# Side-chain swaps in an antibody Fv against an AraC/XylS-type protein

The target is the HTH araC/xylS-type domain-containing protein from Sphingobacterium: MLLQARLPLDLRDGGSFRVQRLEMARQILEQRIANPPTQKELAAEVLTSESKLRKDFKEYFSVTIHDYLTRVRMEKAKSYLLEDKMTVYEVALLTGYGHQNNFSSAFKKYYGISPGELKM

The starting Fv, numbered sequentially along each chain, is: VH: EVQLQQSGAELVRPGASVKLSCTTSGFPIYFLAIHWVKQRPEQGLEWIGRLLTRLGKTKYDPKFQGKATITVDTSSNTAYLHLSSLTSEDTAVYYCDGGSGNGEVSYWGPGTSVTVSS VL: DIVMTQSPSSLTVTTGEKVTMTCKSSQSLYDSILNENLLTWYQQKPGQSPKLLIYWASNRASGVPDRFTGSGSGTDFTLSISGVQAEDLAVYYCQNILSVPYTFGAGTKLELK

In silico complex, binder last:
Amino acid sequence: MLLQARLPLDLRDGGSFRVQRLEMARQILEQRIANPPTQKELAAEVLTSESKLRKDFKEYFSVTIHDYLTRVRMEKAKSYLLEDKMTVYEVALLTGYGHQNNFSSAFKKYYGISPGELKM
Amino acid sequence: EVQLQQSGAELVRPGASVKLSCTTSGFPIYFLAIHWVKQRPEQGLEWIGRLLTRLGKTKYDPKFQGKATITVDTSSNTAYLHLSSLTSEDTAVYYCDGGSGNGEVSYWGPGTSVTVSS
Amino acid sequence: DIVMTQSPSSLTVTTGEKVTMTCKSSQSLYDSILNENLLTWYQQKPGQSPKLLIYWASNRASGVPDRFTGSGSGTDFTLSISGVQAEDLAVYYCQNILSVPYTFGAGTKLELK
């Protein structure tokens, strides 16, 4: 991934279960960017509490769950827009934004230019 | 925590080229927008151009088109400003500014002095 | 190109006074996608690099004291310093961040009596 996990490999025994849950959580977010679970639902799926998941995820990946989801959505959006076969509206839906305006704002906050400008 | 380091002062002849560097620490340059800014002695700030590193997109002030080229090596966390065909008008301090693409965050390097002597 | 006009070019004040300076753009800096005015203020102390002071017209950057207030919208922006301190001696620049080229104003130099 773009940012390297901070935790060292020498936490294998206890860290193996913790790391497995965190990698599963990451994969779920990547697979369901359009309709992701809530943080409560995600924590339940990986068999931990919401507060422990948030803390461990931030500790291990050095980003919040929310920021990680945003990153994955924006990288997918960039790919969809640059292949020049999808409208901004379609990409907003495929990346899980309910309205094109919300997508355009998030995209510009993330990249510094609008989705329309990227397509030009 | 985020810091930008810039290459040392340059003394160059008219007509030569120079490549200035800006290295980030404490945060990966991949996530930054990198701006370059010129300041002539006792004068104001002049925007040269910027690189949106995540997109690989550059834009320049038309006055610097053909004069300045901005590049980046994300593996070394280093951005570059290449200045060509130097004249006395290019004598200035050149700053790099790394931050967000919409100006919410901005970290400035210490500047690199370029002197073009006749 | 968006022209940024700052006034006054210089100010001389006594510590503790309130200072107000303006920045006017030739075009609106309002961005409808972000719903923000993309105007940045920088402080450049003698011999130093510029430092981010205010972003999006009115938001103080991290570590900036409360005495600095940015305001305005559209084409008219104001930077105010309530209770100027000796450390505020600097040139203050505004910058258009709405559209390329991201032009700077000429600056307002703050001096102490």

All structures and binding outcomes here are computed predictions, not laboratory measurements.

## Round 1

Hypothetically, would VH F31Y/G101D make the starting design worse or better at binding?

Far worse, by prediction. Originally, VH F31 rests against target R71 and VH G101 grazes target G112. The swaps add a hydroxyl and a charged side chain, but the variant cannot be placed reliably, so contacts cannot show which matters. The starting design stays.

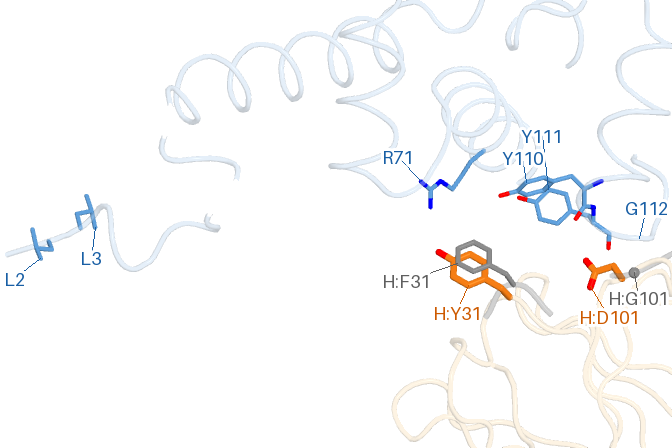
VH G101D and F31Y near target L2, R71, Y111 and G112, with old side chains gray, new ones orange and target residues blue. Throughout, dashed lines are the polar contacts of just the one model drawn; the text goes by what most predictions agree on, which may be fewer bonds.

## Round 2

What is the net effect on binding of VH R54Q/K57L/N102D?

A predicted net gain. Like the arginine, VH Q54 packs against target Y110 and Y111, hydrogen-bonds to Y110 and makes a backbone hydrogen bond to target K78. It trades a bond to the target Y110 backbone for one to target E75. VH L57 only brushes target I113 and L118, much as the lysine brushes L118.

VH D102 gives up the asparagine's bond to the target K108 backbone and settles against target K109. Elsewhere, VL L34 gains contact with target S105, and VL W56 with target K109. Each swap lowers the binder's net charge, which may suit this lysine-rich surface, though none earns the credit alone. All three carry forward.

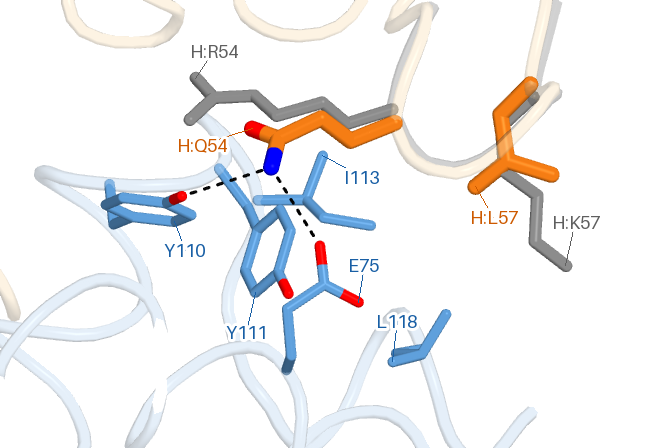
VH R54Q and K57L with target E75, Y110, Y111, I113 and L118.

## Round 3

What does VH L55D/L57I with VL L34Y do to target engagement?

Engagement is predicted to be much weaker than for the best design so far. There, VH L55 nestles among target K78, Y111, I113 and L118, VH L57 sits at the edge, and VL L34 meets target S105, K108 and K109. No dependable pose emerges, perhaps because aspartate brings charge into a largely nonpolar patch.

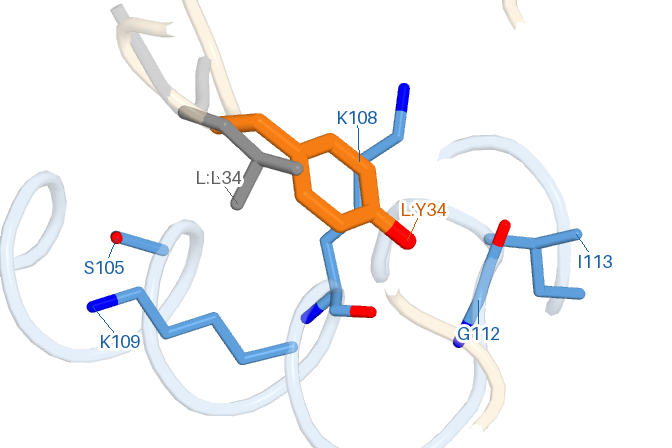
VL L34Y overlaid on the earlier pose, near target S105, K108 and K109.

## Round 4

Is VH Y30V/Q54V a gain-of-affinity change?

No, predicted affinity falls sharply. VH Y30 and Q54 both hydrogen-bond to E75 on a target helix, and the glutamine also bonds to target Y110. Valine's short, nonpolar side chain cannot make these bonds, which may be why the variant's placement is uncertain.

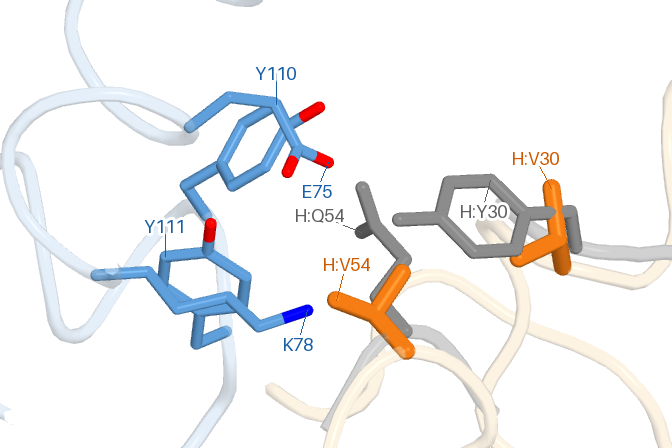
VH Q54V and Y30V overlaid on the earlier pose, near target E75, K78 and Y110.

## Round 5

Does VH Y30F/L52H/G101D make a better or a worse binder?

A much worse one, as modelled, with no trustworthy pose. Phenylalanine lacks the hydroxyl that VH Y30 offers target E75. Histidine adds polarity where VH L52 meets target I113, and aspartate adds bulk where VH G101 skims target Y110, Y111 and G112. Any of these could contribute.

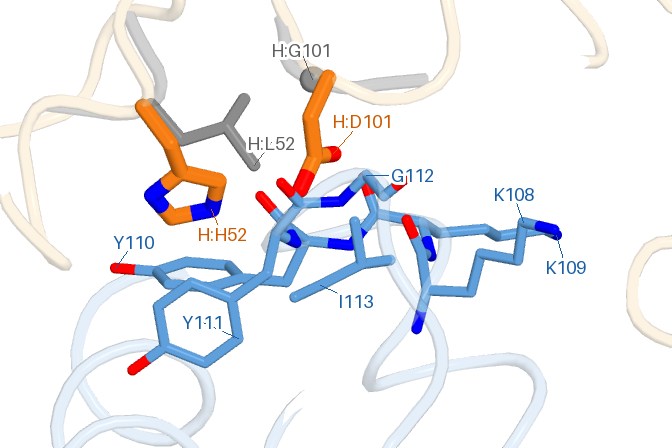
VH G101D and L52H overlaid on the earlier pose, near target Y110 through I113.

## Round 6

Would VH L52D/L57F worsen binding or improve it?

It is predicted to worsen it greatly. Beforehand, VH L52 leans on target I113, while VH L57 lightly touches target I113 and L118. The new contacts are unresolved, but a carboxylate seems a poor partner for isoleucine.

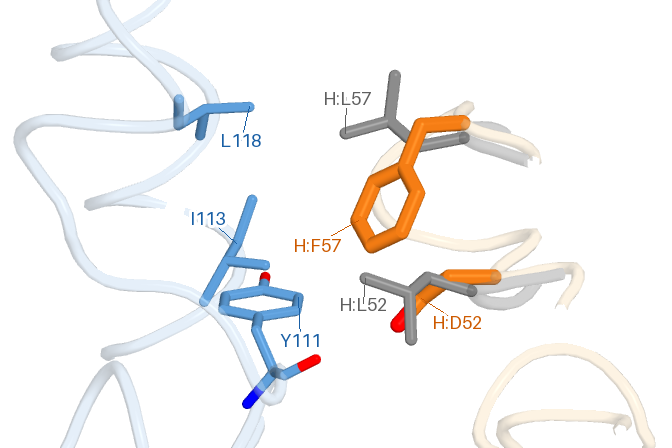
VH L52D and L57F overlaid on the earlier pose, near target Y111, I113 and L118.

## Round 7

What is the net effect of adding VH A33N and VL L98V to the best design so far?

A net gain in computed binding. VH A33 has no lasting target contact, whereas asparagine hydrogen-bonds to the backbone of target Y111. VH D102 also gains a backbone-to-backbone bond with target K109. Neither residue at VL 98 steadily touches the target, so the asparagine is the likelier cause, although it is not tested alone. Both swaps carry forward.

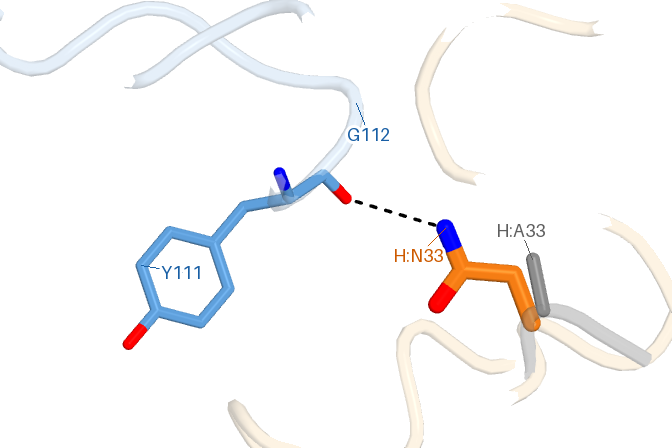
VH A33N beside target Y111 and G112.

## Round 8

How is VH P28G/L55I/G101L expected to affect engagement?

It is expected to weaken it greatly, leaving no clear pose. In the best design so far, VH P28 lies against target Q4, VH L55 sits in its nonpolar patch, and VH G101 skirts target K108 through G112. Glycine may loosen CDR-H1, isoleucine's branching may fit poorly, or leucine may crowd CDR-H3.

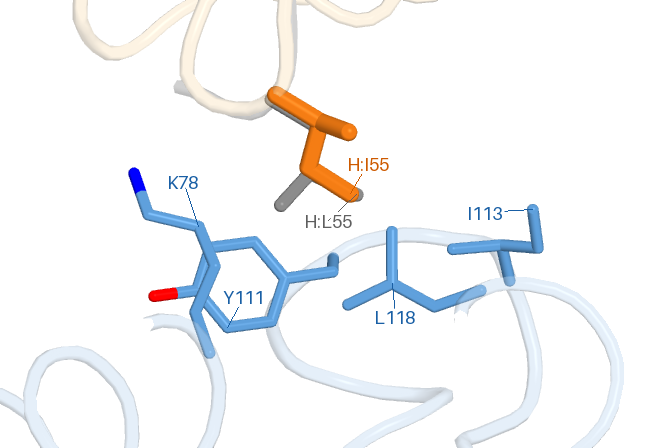
VH L55I among target K78, Y111, I113 and L118.

## Round 9

Does VH Y30V/F31I raise affinity?

No, modelled affinity drops steeply. VH Y30 bonds to target E75, and VH F31 packs against target L2 and R71, but neither replacement holds a steady contact. The backbone bond between VH D102 and target K109 also disappears. The shorter side chains apparently cannot stand in for the rings.

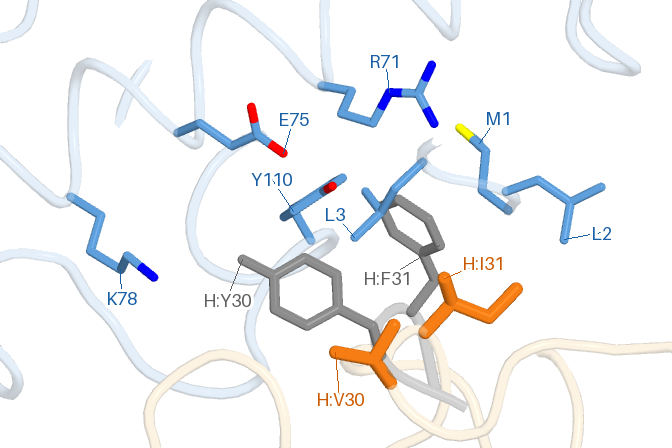
VH F31I and Y30V with target L2, R71 and E75.

## Round 10

Is the Fv a better or a worse binder with VH F31W/L52G?

A far worse binder, by prediction. Tryptophan enlarges the ring facing target L2 and R71, while glycine removes the side chain covering target I113. Without a reliable model of the complex, crowding and lost packing are both only possibilities.

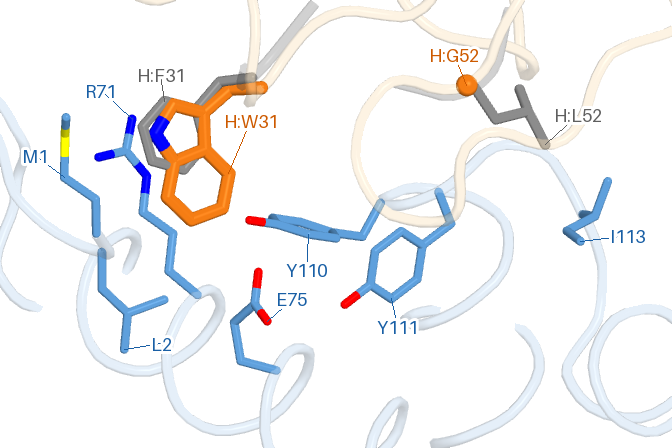
VH F31W and L52G overlaid on the earlier pose, near target L2, R71 and I113.

## Round 11

Hypothetically, would VH Y30I/N33S with VL I33E bind worse or better?

Much worse, according to the prediction, and its placement is unclear. The VH swaps replace the hydrogen-bond partners of target E75 and the target Y111 backbone. VL I33 normally lies against target S104 and K108. Glutamate could attract that lysine, but any such benefit appears outweighed.

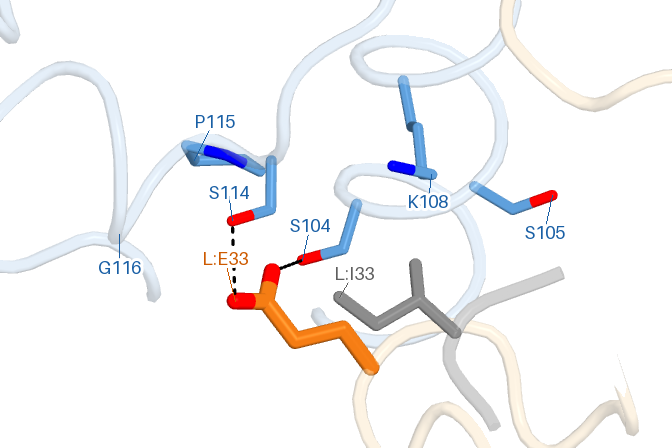
VL I33E near target S104, S105 and K108.

## Round 12

What net effect does VH F27W/F31P/G101K have?

A large predicted loss of binding, with no settled pose. VH F27 only grazes target R71, whereas VH F31 packs against it and target L2. Proline removes that ring and constrains the backbone, and lysine at VH 101 brings bulk and like charge near target K108 and K109. Their effects cannot be separated.

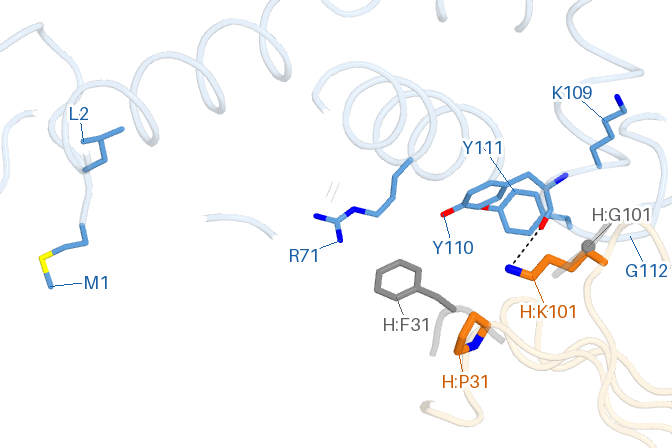
VH G101K and F31P with target L2, R71, K109 and Y110.

## Round 13

What follows for engagement from VH F27D/L52P with VL D31I?

Much weaker engagement is predicted. Isoleucine cannot keep the salt bridge from VL D31 to target K108, and proline may distort CDR-H2 where VH L52 meets target I113. Aspartate replaces a ring in slight contact with target R71. The variant's geometry is too uncertain to apportion blame.

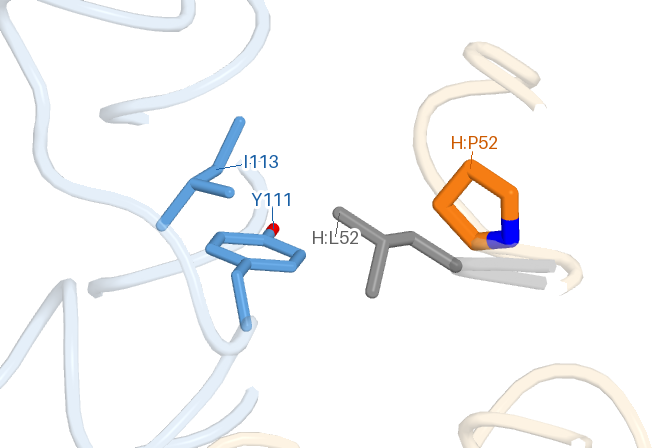
VH L52P overlaid on the earlier pose, near target Y111 and I113.

## Round 14

Is VH N33S/G101F a gain-of-affinity pair of swaps?

No, computed affinity is far lower. VH F101 packs against target Y110 and Y111, which glycine only skims, but VH S33 loses the bond to the target Y111 backbone. VH Y30, L52 and L55 also let go of target E75, I113 and L118, respectively. The added ring may nudge the other loops out of place.

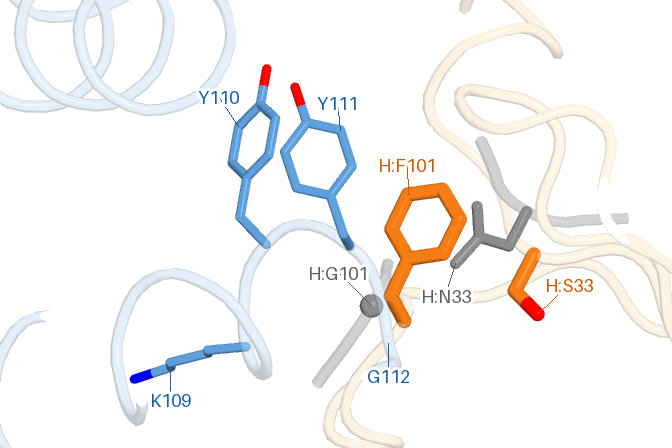
VH G101F and N33S with target K109 through G112.

## Round 15

Does VH F31L/L57M give a better or a worse binder?

A much worse one, as modelled. VH M57 packs against target I113, which the leucine only brushes. However, VH L31 loses the phenylalanine's contact with target L2 and scarcely reaches target R71. The hydrogen bonds from VH Y30 to target E75 and VH D102 to target K109 also vanish, suggesting that the ring helps seat the wider interface.

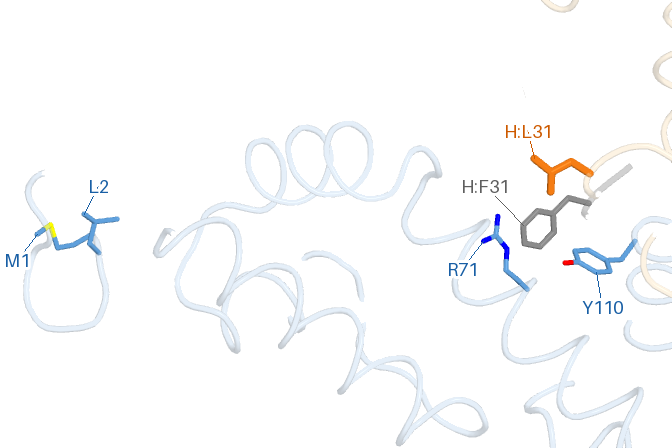
VH F31L near target M1, L2, R71 and Y110.

## What the predictions favor

The overall best design comes from round 7 and carries VH A33N/R54Q/K57L/N102D with VL L98V. It is predicted to bind far better than the start, with moderate confidence in its interface.

Its sequence is: VH: EVQLQQSGAELVRPGASVKLSCTTSGFPIYFLNIHWVKQRPEQGLEWIGRLLTQLGLTKYDPKFQGKATITVDTSSNTAYLHLSSLTSEDTAVYYCDGGSGDGEVSYWGPGTSVTVSS VL: DIVMTQSPSSLTVTTGEKVTMTCKSSQSLYDSILNENLLTWYQQKPGQSPKLLIYWASNRASGVPDRFTGSGSGTDFTLSISGVQAEDLAVYYCQNIVSVPYTFGAGTKLELK

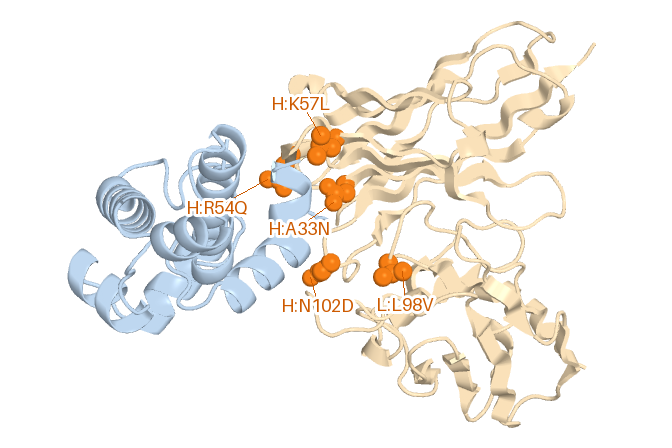
The whole final complex, with the target pale blue, the binder pale orange and side chains that differ from the start as orange spheres.

The predictions favor hydrogen-bonding side chains at VH Y30 and Q54 for target E75, and at VH N33 for the target Y111 backbone. They favor nonpolar packing from VH F31 against target L2 and R71, VH P28 against target Q4, and VH L52 and L55 around target I113. Target K108 and K109 suit a mix of acidic residues, VL D31 and VH D102, and hydrophobic ones, VL I33, L34 and W56.

They disfavor variants that replace VH Y30 or F31, disturb VH L52 or L55, or put a larger residue at VH G101. Because every round combines swaps, these position-by-position preferences remain inferences.